Target, an HPr family phosphocarrier protein from Bacillota: MKEITYKIKDKIGIHARPAGLLVKKASEFKSEISLSLGEKTVDAKKIFGVMSLGAKCGDEIRLAINGSDEETAQKELSAFLEENI

Starting binder, a nanobody (VHH): QVQLQESGGGLVQPGGSLRLSCAASGLPSSGDDMGWFRQAPGKEREFVAMISGKDGDTDYADSVKGRFTISRDNGKNTVYLQMDSLKPEDTAVYYCAAADDYSPGERVSGIGVSWGQGTQVTVSS

Folding the sequences together gives this model.
């Protein structure tokens, strides 16, 4: 299992457009990918789940990645977050 | 194209109830995930409730749990939001939404959201 902790920089937070981009990126991987904010955890591959977190600028999110491609997923998702979120 | 039409909004006193309906047309024959979002003036659109198209599981925002119930009419592509014990902070435009996670073999982008035009709910004395 690999993890990412990331502080959101987007001024509006994870709204529909960045949520869709995140879901699209996460869906490239075979690993199970969960996204958490505080105590709430959702499937990072489902857009309504991602949007239901209500993550805002300055919030700290965590991704948990578990699967055969978890190392590649961690690397690419970390870069994705830094560039888009 | 997918079209979503909300109805059932209105003015209600605190503690009252409303039932919102969302009729969907243009959806594929199998059910997409559907849900409700709301937007108060000057605020961002926030998640309220969803119901899964595949197994009917539901999820709710913490602020509405125990007061709101989402349900779906099998065979009519209609989703309802029963809103009980309404509070002034529930005042918002309520939007029906459908997630495009249908047809996995086509990869239609599973990331699209179709929105309705919204229905106003006002909770005030």
């Amino acid at each position: 299992m690999k993890e990412i902790t990331y502080k959101i920089k987007d001024k509006i937070g994870i709204h529909a457009r960045p949520a869709g981009l995140l879901v699209k990126k996460a869906s490239e991987f075979k690993s199970e990918i969960s996204l958490s904010l505080g105590e709430k955890t959702v499937d990072a591959k489902k857009i309504f789940g991602v949007m239901s977190l209500g993550a805002k600028c300055g919030d700290e999110i965590r991704l948990a990645i578990n699967g055969s491609d978890e190392e590649t997923a961690q690397k690419e998702l970390s870069a994705f977050l830094e560039e888009n979120i | 194209q997918v079209q979503l039409q909300e109805s059932g909004g209105g003015l209600v006193q605190p503690g009252g109830s409303l039932r919102l309906s969302c009729a969907a047309s243009g959806l594929p024959s199998s059910g997409d995930d559907m849900g409700w979002f709301r937007q108060a003036p000057g605020k961002e659109r926030e998640f309220v409730a969803m119901i899964s198209g595949k197994d009917g599981d539901t999820d709710y925002a913490d602020s509405v749990k125990g007061r709101f119930t989402i349900s779906r009419d099998n065979g009519k592509n209609t989703v309802y939001l029963q809103m009980d014990s309404l509070k002034p902070e529930d005042t918002a435009v309520y939007y029906c939404a459908a997630a495009d996670d249908y047809s996995p073999g086509e990869r239609v982008s599973g990331i699209g959201v179709s929105w309705g035009q919204g229905t106003q709910v006002t909770v005030s004395s």

The site is mostly helical. It takes in target residues A16, R17, G20, V23, K24, S27 and E28 in one stretch and I47, F48, G49, M51 and S52 in another, along with K40 on a strand and I12 and K46 in loops. Numbering runs sequentially along each chain and follows no antibody scheme.

In the starting model, binder residues D33, F37, M50, A97, A99 and V113 surround target F48, while binder I111 rests on target V23 and K24. Toward the edges, binder E44 meets target I12, binder F47 meets target S52, and binder D59 forms a salt bridge with target K40.

All structures and shifts in binding described here come from computation, not from measurement. Every change is made in the binder, and each variant is compared with the parent, the best design up to that point.

## V113Q

Binder V113, in CDR3, lies against target I47 and F48. What happens when V113Q puts an amide there?

The variant underperforms in silico, and the starting design remains the parent. No reliable pose emerges, so new contacts cannot be read. A likely reason is that glutamine brings a polar group to two hydrophobic side chains that offer it no good hydrogen-bond partner.

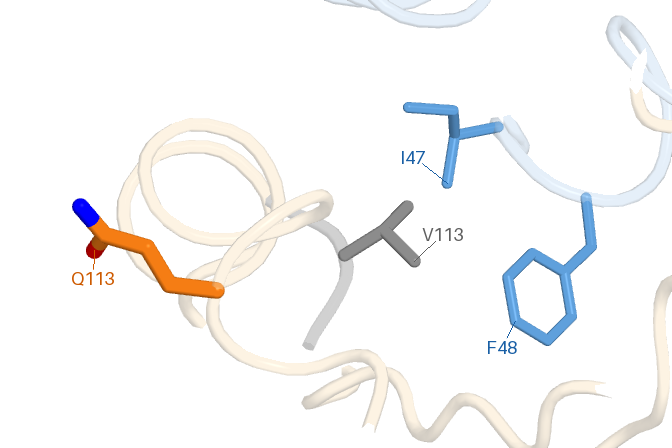
V113Q beside target I47 and F48, with the variant laid onto the earlier pose, the old side chain in gray, the new one in orange and target residues in blue. Throughout, dashed lines are the polar contacts of just the one model drawn; some don't hold up in repeat predictions, and the text doesn't count them.

## D33P and I111G

Binder D33, in CDR1, contacts target F48, and binder I111, in CDR3, contacts target V23 and K24. How does the pair D33P and I111G fare?

Computed binding goes down, and the pair is dropped. The model cannot place this variant with confidence. Proline restricts the backbone and glycine loosens it, so either loop could have been disturbed, and the two effects cannot be separated.

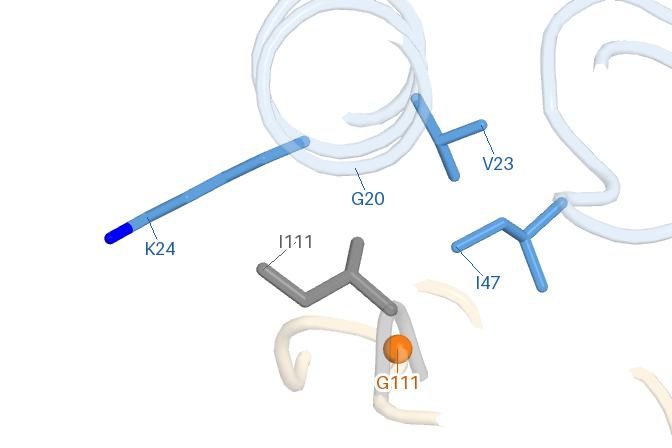
I111G near target G20, V23, K24 and I47, with the variant laid onto the earlier pose.

## V113I

What does V113I do, adding one carbon to the valine that sits on target I47 and F48?

It ranks about level with the parent, which stays. Isoleucine keeps both contacts and also reaches target M51. Taken with the glutamine result, this suggests that the position needs hydrophobic character but gains little from extra size.

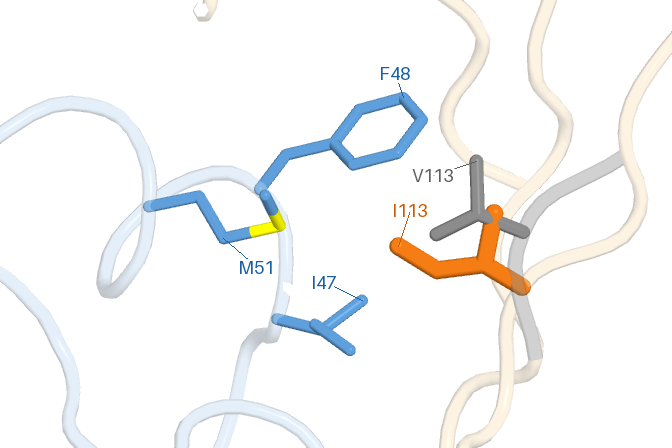
V113I with target I47, F48 and M51.

## A97L and A99F

Binder A97 and A99, both in CDR3, each set a methyl group against target F48. What follows when A97L and A99F enlarge them together?

The result is a predicted loss, so both alanines stay. The variant has no dependable pose. Although leucine and phenylalanine are chemically suited to an aromatic neighbor, together they probably fill space that the target's ring needs. Either one might be responsible.

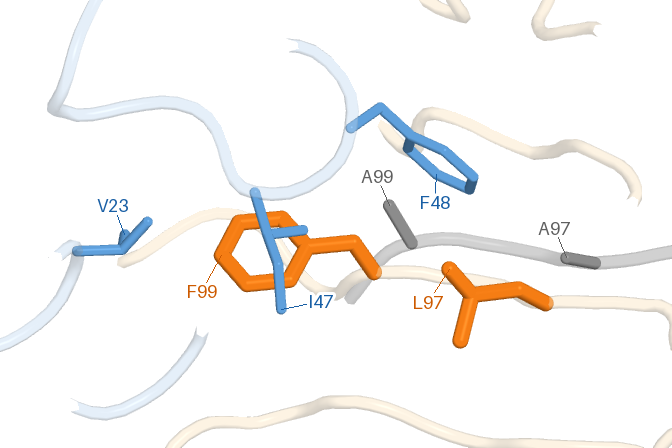
A97L and A99F with target V23, I47 and F48.

## A97G

A97G removes one of those methyl groups from beside target F48. Does it matter?

Predicted binding is essentially unchanged, and the parent keeps its alanine. Glycine only grazes the ring. The methyl contact therefore seems to contribute little, and the main job of this residue may be to leave room.

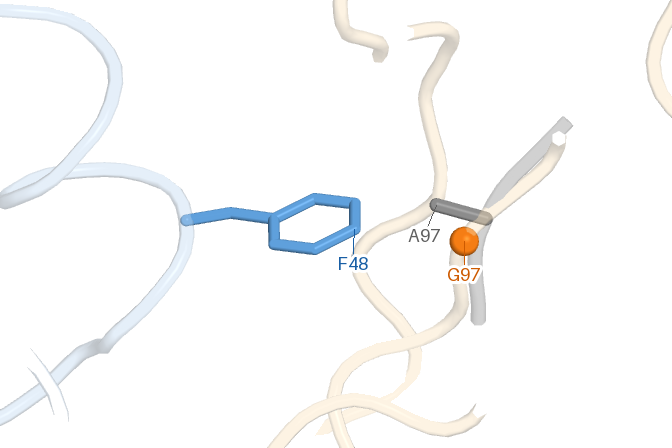
A97G next to target F48.

## G35A and G110Y

Binder G35, in CDR1, has only a faint contact with target F48, and binder G110, in CDR3, has no lasting contact at all. What comes of giving them side chains with G35A and G110Y?

This variant outperforms the parent in silico and takes its place. Binder A35 now packs against target F48, and binder Y110 brushes target K24. The methyl plausibly fills a small gap beside the ring, while replacing glycines may also steady the binder's backbone. The gain belongs to the pair, since neither change is tested alone.

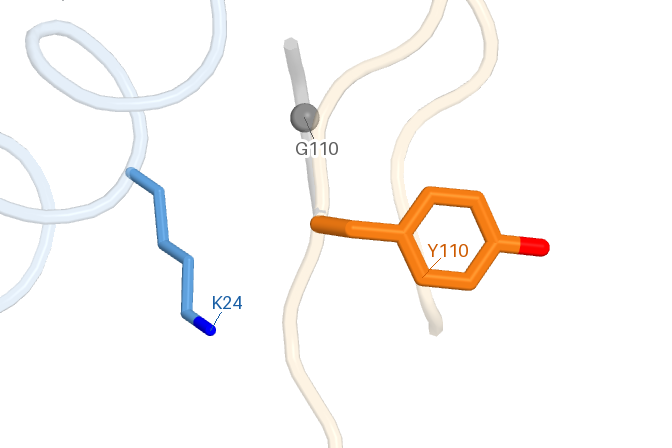
G110Y near target K24, with the old binder laid onto the new pose.

## A97Q and A98S

Binder A97 rests on target F48, and its CDR3 neighbor A98 just skims it. What is the effect of making both polar with A97Q and A98S?

The variant ranks far lower and is discarded. Its pose is too uncertain to interpret. Glutamine at 97 is the natural suspect, being both larger and more polar at a position that faces the ring, but the serine is not ruled out.

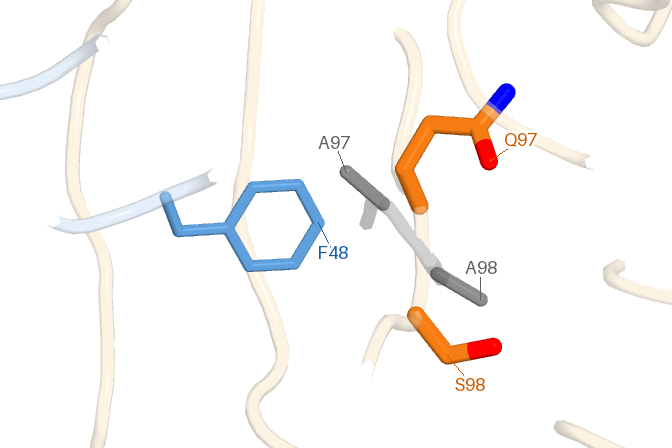
A97Q and A98S beside target F48.

## D33L and M34L

In CDR1, binder D33 packs against target F48, while M34 makes only marginal contact with it. How do two leucines, D33L and M34L, compare?

They are computed to be unfavorable, and the parent is retained. Binder L33 contacts target K46 and F48, L34 remains marginal, and binder M50 picks up target G49. The added contacts do not account for the loss. Removing a negative charge near target K46 may be costly, or the change at 34, usually a core position in a nanobody, may unsettle the loop.

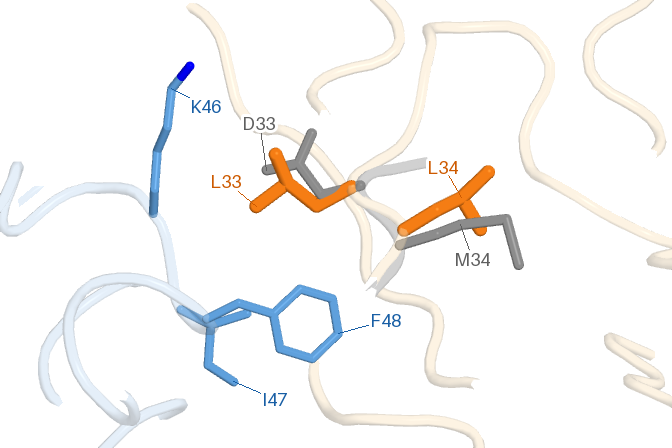
D33L and M34L with target K46, I47 and F48.

## I111F

In the current parent, binder I111 lies across target G20, V23, K24 and I47. What does an aromatic ring do there, in I111F?

The ranking hardly moves, and the change is not kept. Phenylalanine makes only light contact with target G20 and I47. Since so much packing can go without a predicted cost, the isoleucine may matter less than its contacts imply.

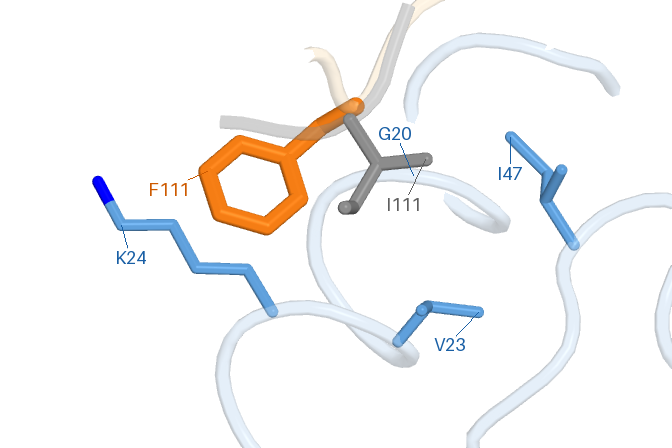
I111F with target G20, V23, K24 and I47.

## D55E and A98Q

Binder D55, in CDR2, lightly touches target K46, as binder A98 does target F48. What happens when D55E and A98Q lengthen both?

Computed binding holds steady, and the parent is unchanged. Binder E55 has no persistent contact with the target, and Q98 still only skims the ring. Both positions appear peripheral. The tolerance for glutamine at 98 strengthens the suspicion that 97 caused the loss in the A97Q and A98S variant.

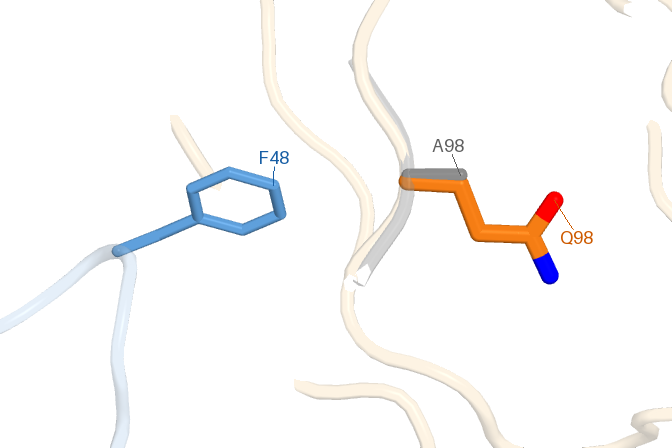
A98Q near target F48.

## I111R

I111R puts a long, charged side chain in place of the isoleucine on target G20, V23, K24 and I47. How does the design respond?

There is neither a predicted gain nor a loss, so isoleucine stays. The arginine makes no stable contact, but binder Y110 now packs on target V23 and K24, and binder E44 regains its contact with target I12. CDR3 seems able to rearrange so that a neighbor covers part of the same surface.

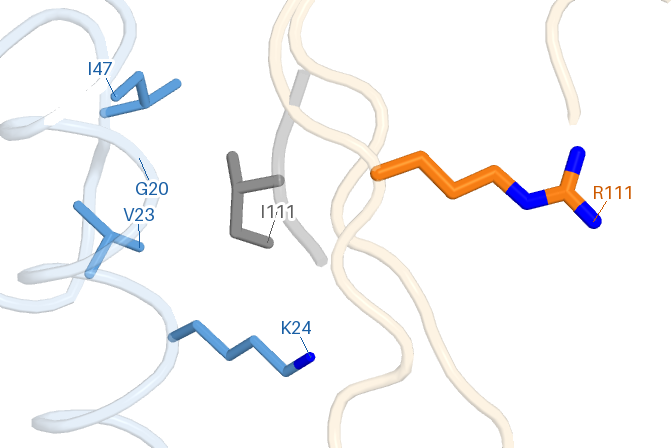
I111R with target G20, V23, K24 and I47.

## S52E and S109K

Binder S52, in CDR2, sits at the fringe of target K46, and binder S109, in CDR3, at the fringe of target K24. What do the charges introduced by S52E and S109K bring?

Computed binding goes up, and this variant becomes the parent. Neither new side chain holds a contact with the target, so the contacts leave the gain unexplained. Longer-range attraction between binder E52 and target K46 is possible, as is a shift in loop shape, but neither change can be singled out.

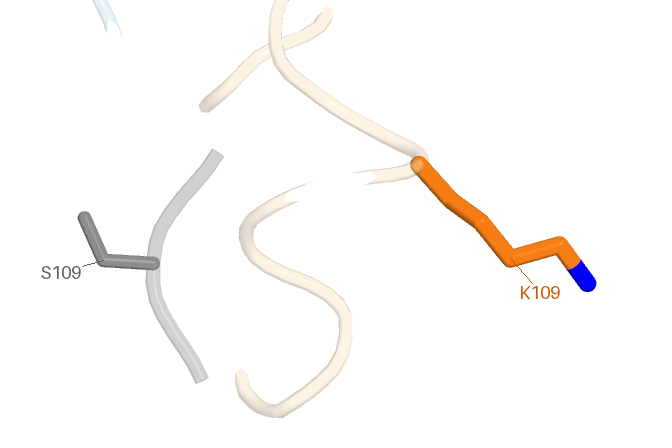
S109K, with the old binder laid onto the new pose and no target residue close enough to draw.

## D33Y

In this parent, binder D33 forms a salt bridge with target K46 as well as packing on F48. What is the outcome of D33Y alone?

It brings a large predicted loss and is set aside. Tyrosine packs against both target residues but cannot form the salt bridge. The lost charge is a likely cause, perhaps compounded by bulk, and that reading fits the losses in the variants carrying proline or leucine here.

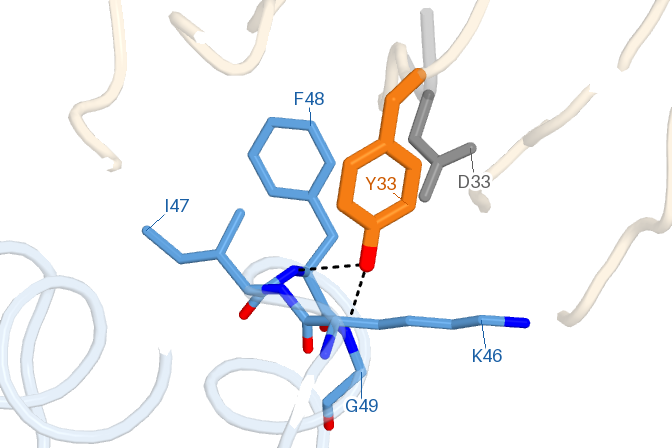
D33Y with target K46, I47, F48 and G49.

## D32T and E106K

Neither binder D32, in CDR1, nor binder E106, in CDR3, is in regular contact with the target. How do D32T and E106K affect the design?

The variant ranks higher, and both changes are carried forward. Binder T32 stays clear of the target, K106 comes into slight contact with target K24, and binder V108 now packs on that same lysine. Moving a positive charge toward a lysine is not an obvious advantage, so a resettling of CDR3 seems more likely than direct attraction. The share of each change is unknown.

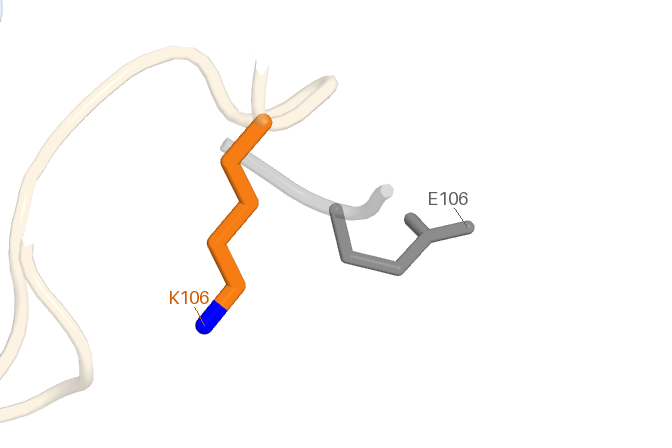
E106K, with the old binder laid onto the new pose and no target residue near enough to show.

## I111S

Binder I111 now packs on target V23, K24 and I47 and makes a backbone-to-backbone hydrogen bond with target G20. What happens when I111S makes it small and polar?

The change is computed to be favorable, giving a new parent. Serine only brushes target A16 and R17, but the contacts around it reorganize. Binder Y102 settles on target G20 and V23, binder V108 gains target G20, and binder Y110 leaves target G20 and L21.

The small side chain probably lets other CDR3 residues cover the helix. This fits the indifference to phenylalanine and arginine, which already suggested that the isoleucine's packing is replaceable. The earlier loss with glycine is no contradiction, as it came with D33P and in a different parent.

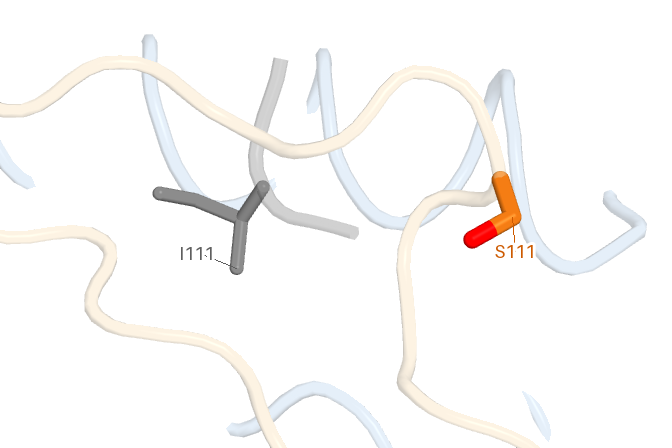
I111S, with the old binder laid onto the new pose and no target residue within drawing range.

## A97R and Y110G

Binder A97 still faces target F48, while binder Y110 now packs on target R17 and shares a backbone hydrogen bond with it. How does the combination of A97R and Y110G rank?

It underperforms by a wide margin in silico and is not adopted. No trustworthy pose is found. Arginine would put bulk and charge against the ring, and glycine would remove the tyrosine's packing, so both could contribute. Every variant with a larger residue at 97 has ranked lower, though each carried a second change.

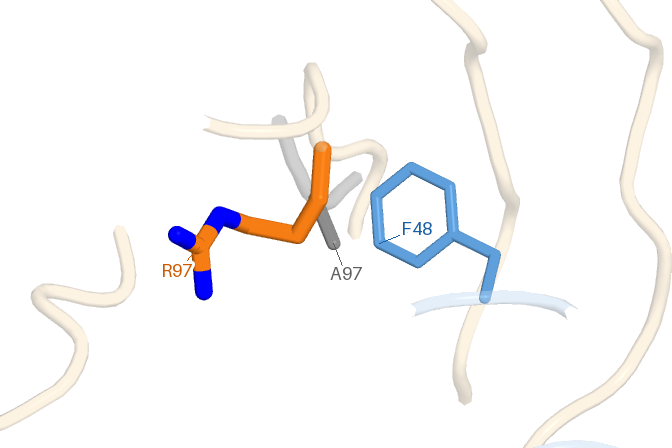
A97R beside target F48.

## Y102L and P104E

In CDR3, binder Y102 covers target G20, V23 and I47, and P104 lightly touches target K24, S27 and E28. What do Y102L and P104E do to this stretch?

Computed binding falls, and the parent stands. Neither new residue stays in contact with the target. Other contacts go too: binder V108 leaves target G20, binder Y110 loses its backbone hydrogen bond to target R17, and framework residue W115 leaves target A16. Such scattered losses suggest that the tyrosine, the proline or both help hold the loop's shape.

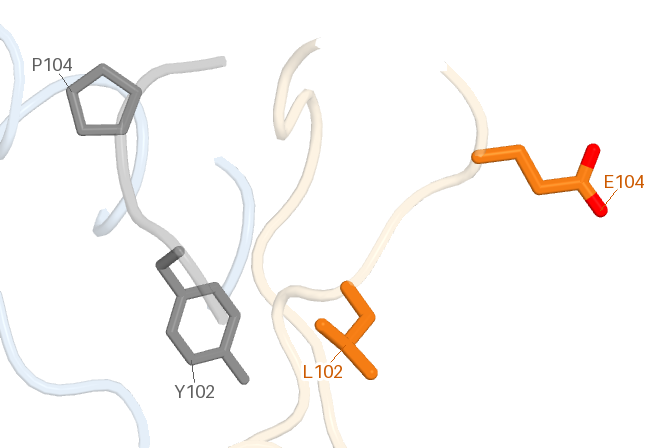
Y102L and P104E, with the old binder laid onto the new pose and no target residue close enough to appear.

## A35T and G112I

Binder A35 packs on target F48, and binder G112, in CDR3, passes close to target A16, R17 and G20. What results from the branched side chains of A35T and G112I?

The predicted loss is large, and neither change is kept. The model finds no convincing placement for the binder. Threonine may overfill the space that suits a methyl group, or isoleucine may block the loop's close approach to the helix.

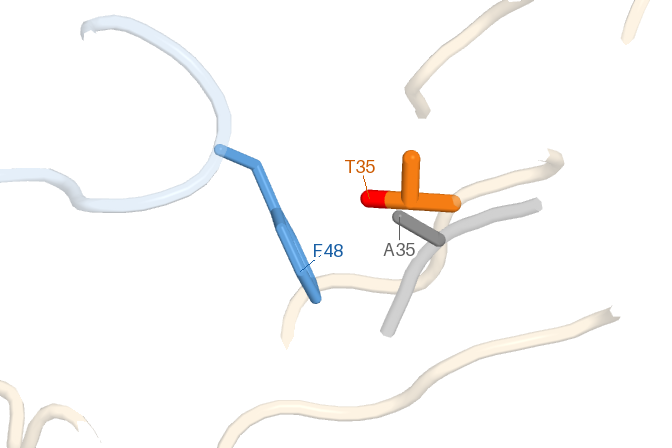
A35T next to target F48.

## What the target wants from a binder

The best design overall is the I111S variant, which also carries D32T, G35A, S52E, E106K, S109K and G110Y. It ranks far higher than the start, and its interface is predicted with confidence.

Its sequence is: QVQLQESGGGLVQPGGSLRLSCAASGLPSSGTDMAWFRQAPGKEREFVAMIEGKDGDTDYADSVKGRFTISRDNGKNTVYLQMDSLKPEDTAVYYCAAADDYSPGKRVKYSGVSWGQGTQVTVSS

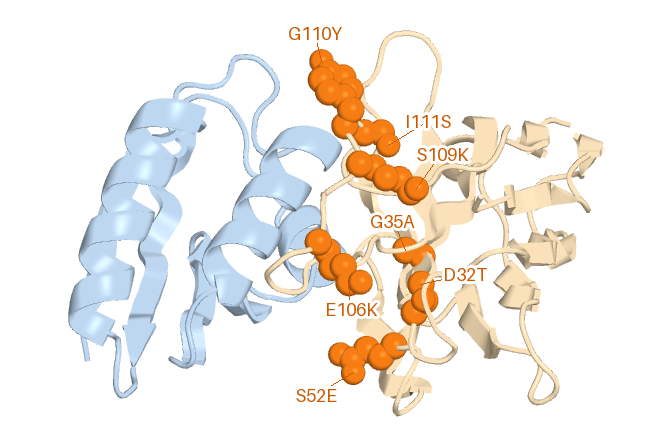
The whole final complex, with the target in pale blue, the binder in pale orange and the side chains that differ from the start as orange spheres.

The predictions favor a close-fitting, largely hydrophobic pocket for target F48. Small binder residues at 35, 97 and 99 leave room for the ring, with alanine at all three and glycine tolerated at 97. Binder F37 and M50 also line the pocket, though neither is varied. Position 113 does best with valine or isoleucine against target I47 and F48. At the rim, the predictions favor aspartate at binder 33, paired with target K46.

Along the helix bearing target R17 to K24, the favored arrangement has a serine at binder 111 and leaves the packing to other CDR3 residues. Binder Y102 covers target G20, V23 and I47, V108 lies on target G20 and K24, and Y110 meets target R17. Backbone hydrogen bonds link binder K106 to target K24 and binder Y110 to target R17. From the framework, binder W115 contacts target A16 and M51, and binder F47 contacts target S52.

The predictions argue against crowding target F48, putting a polar amide at binder 113 or giving up the charge at 33. They also favor leaving binder Y102, P104 and G112 in place, although that evidence comes only from paired changes.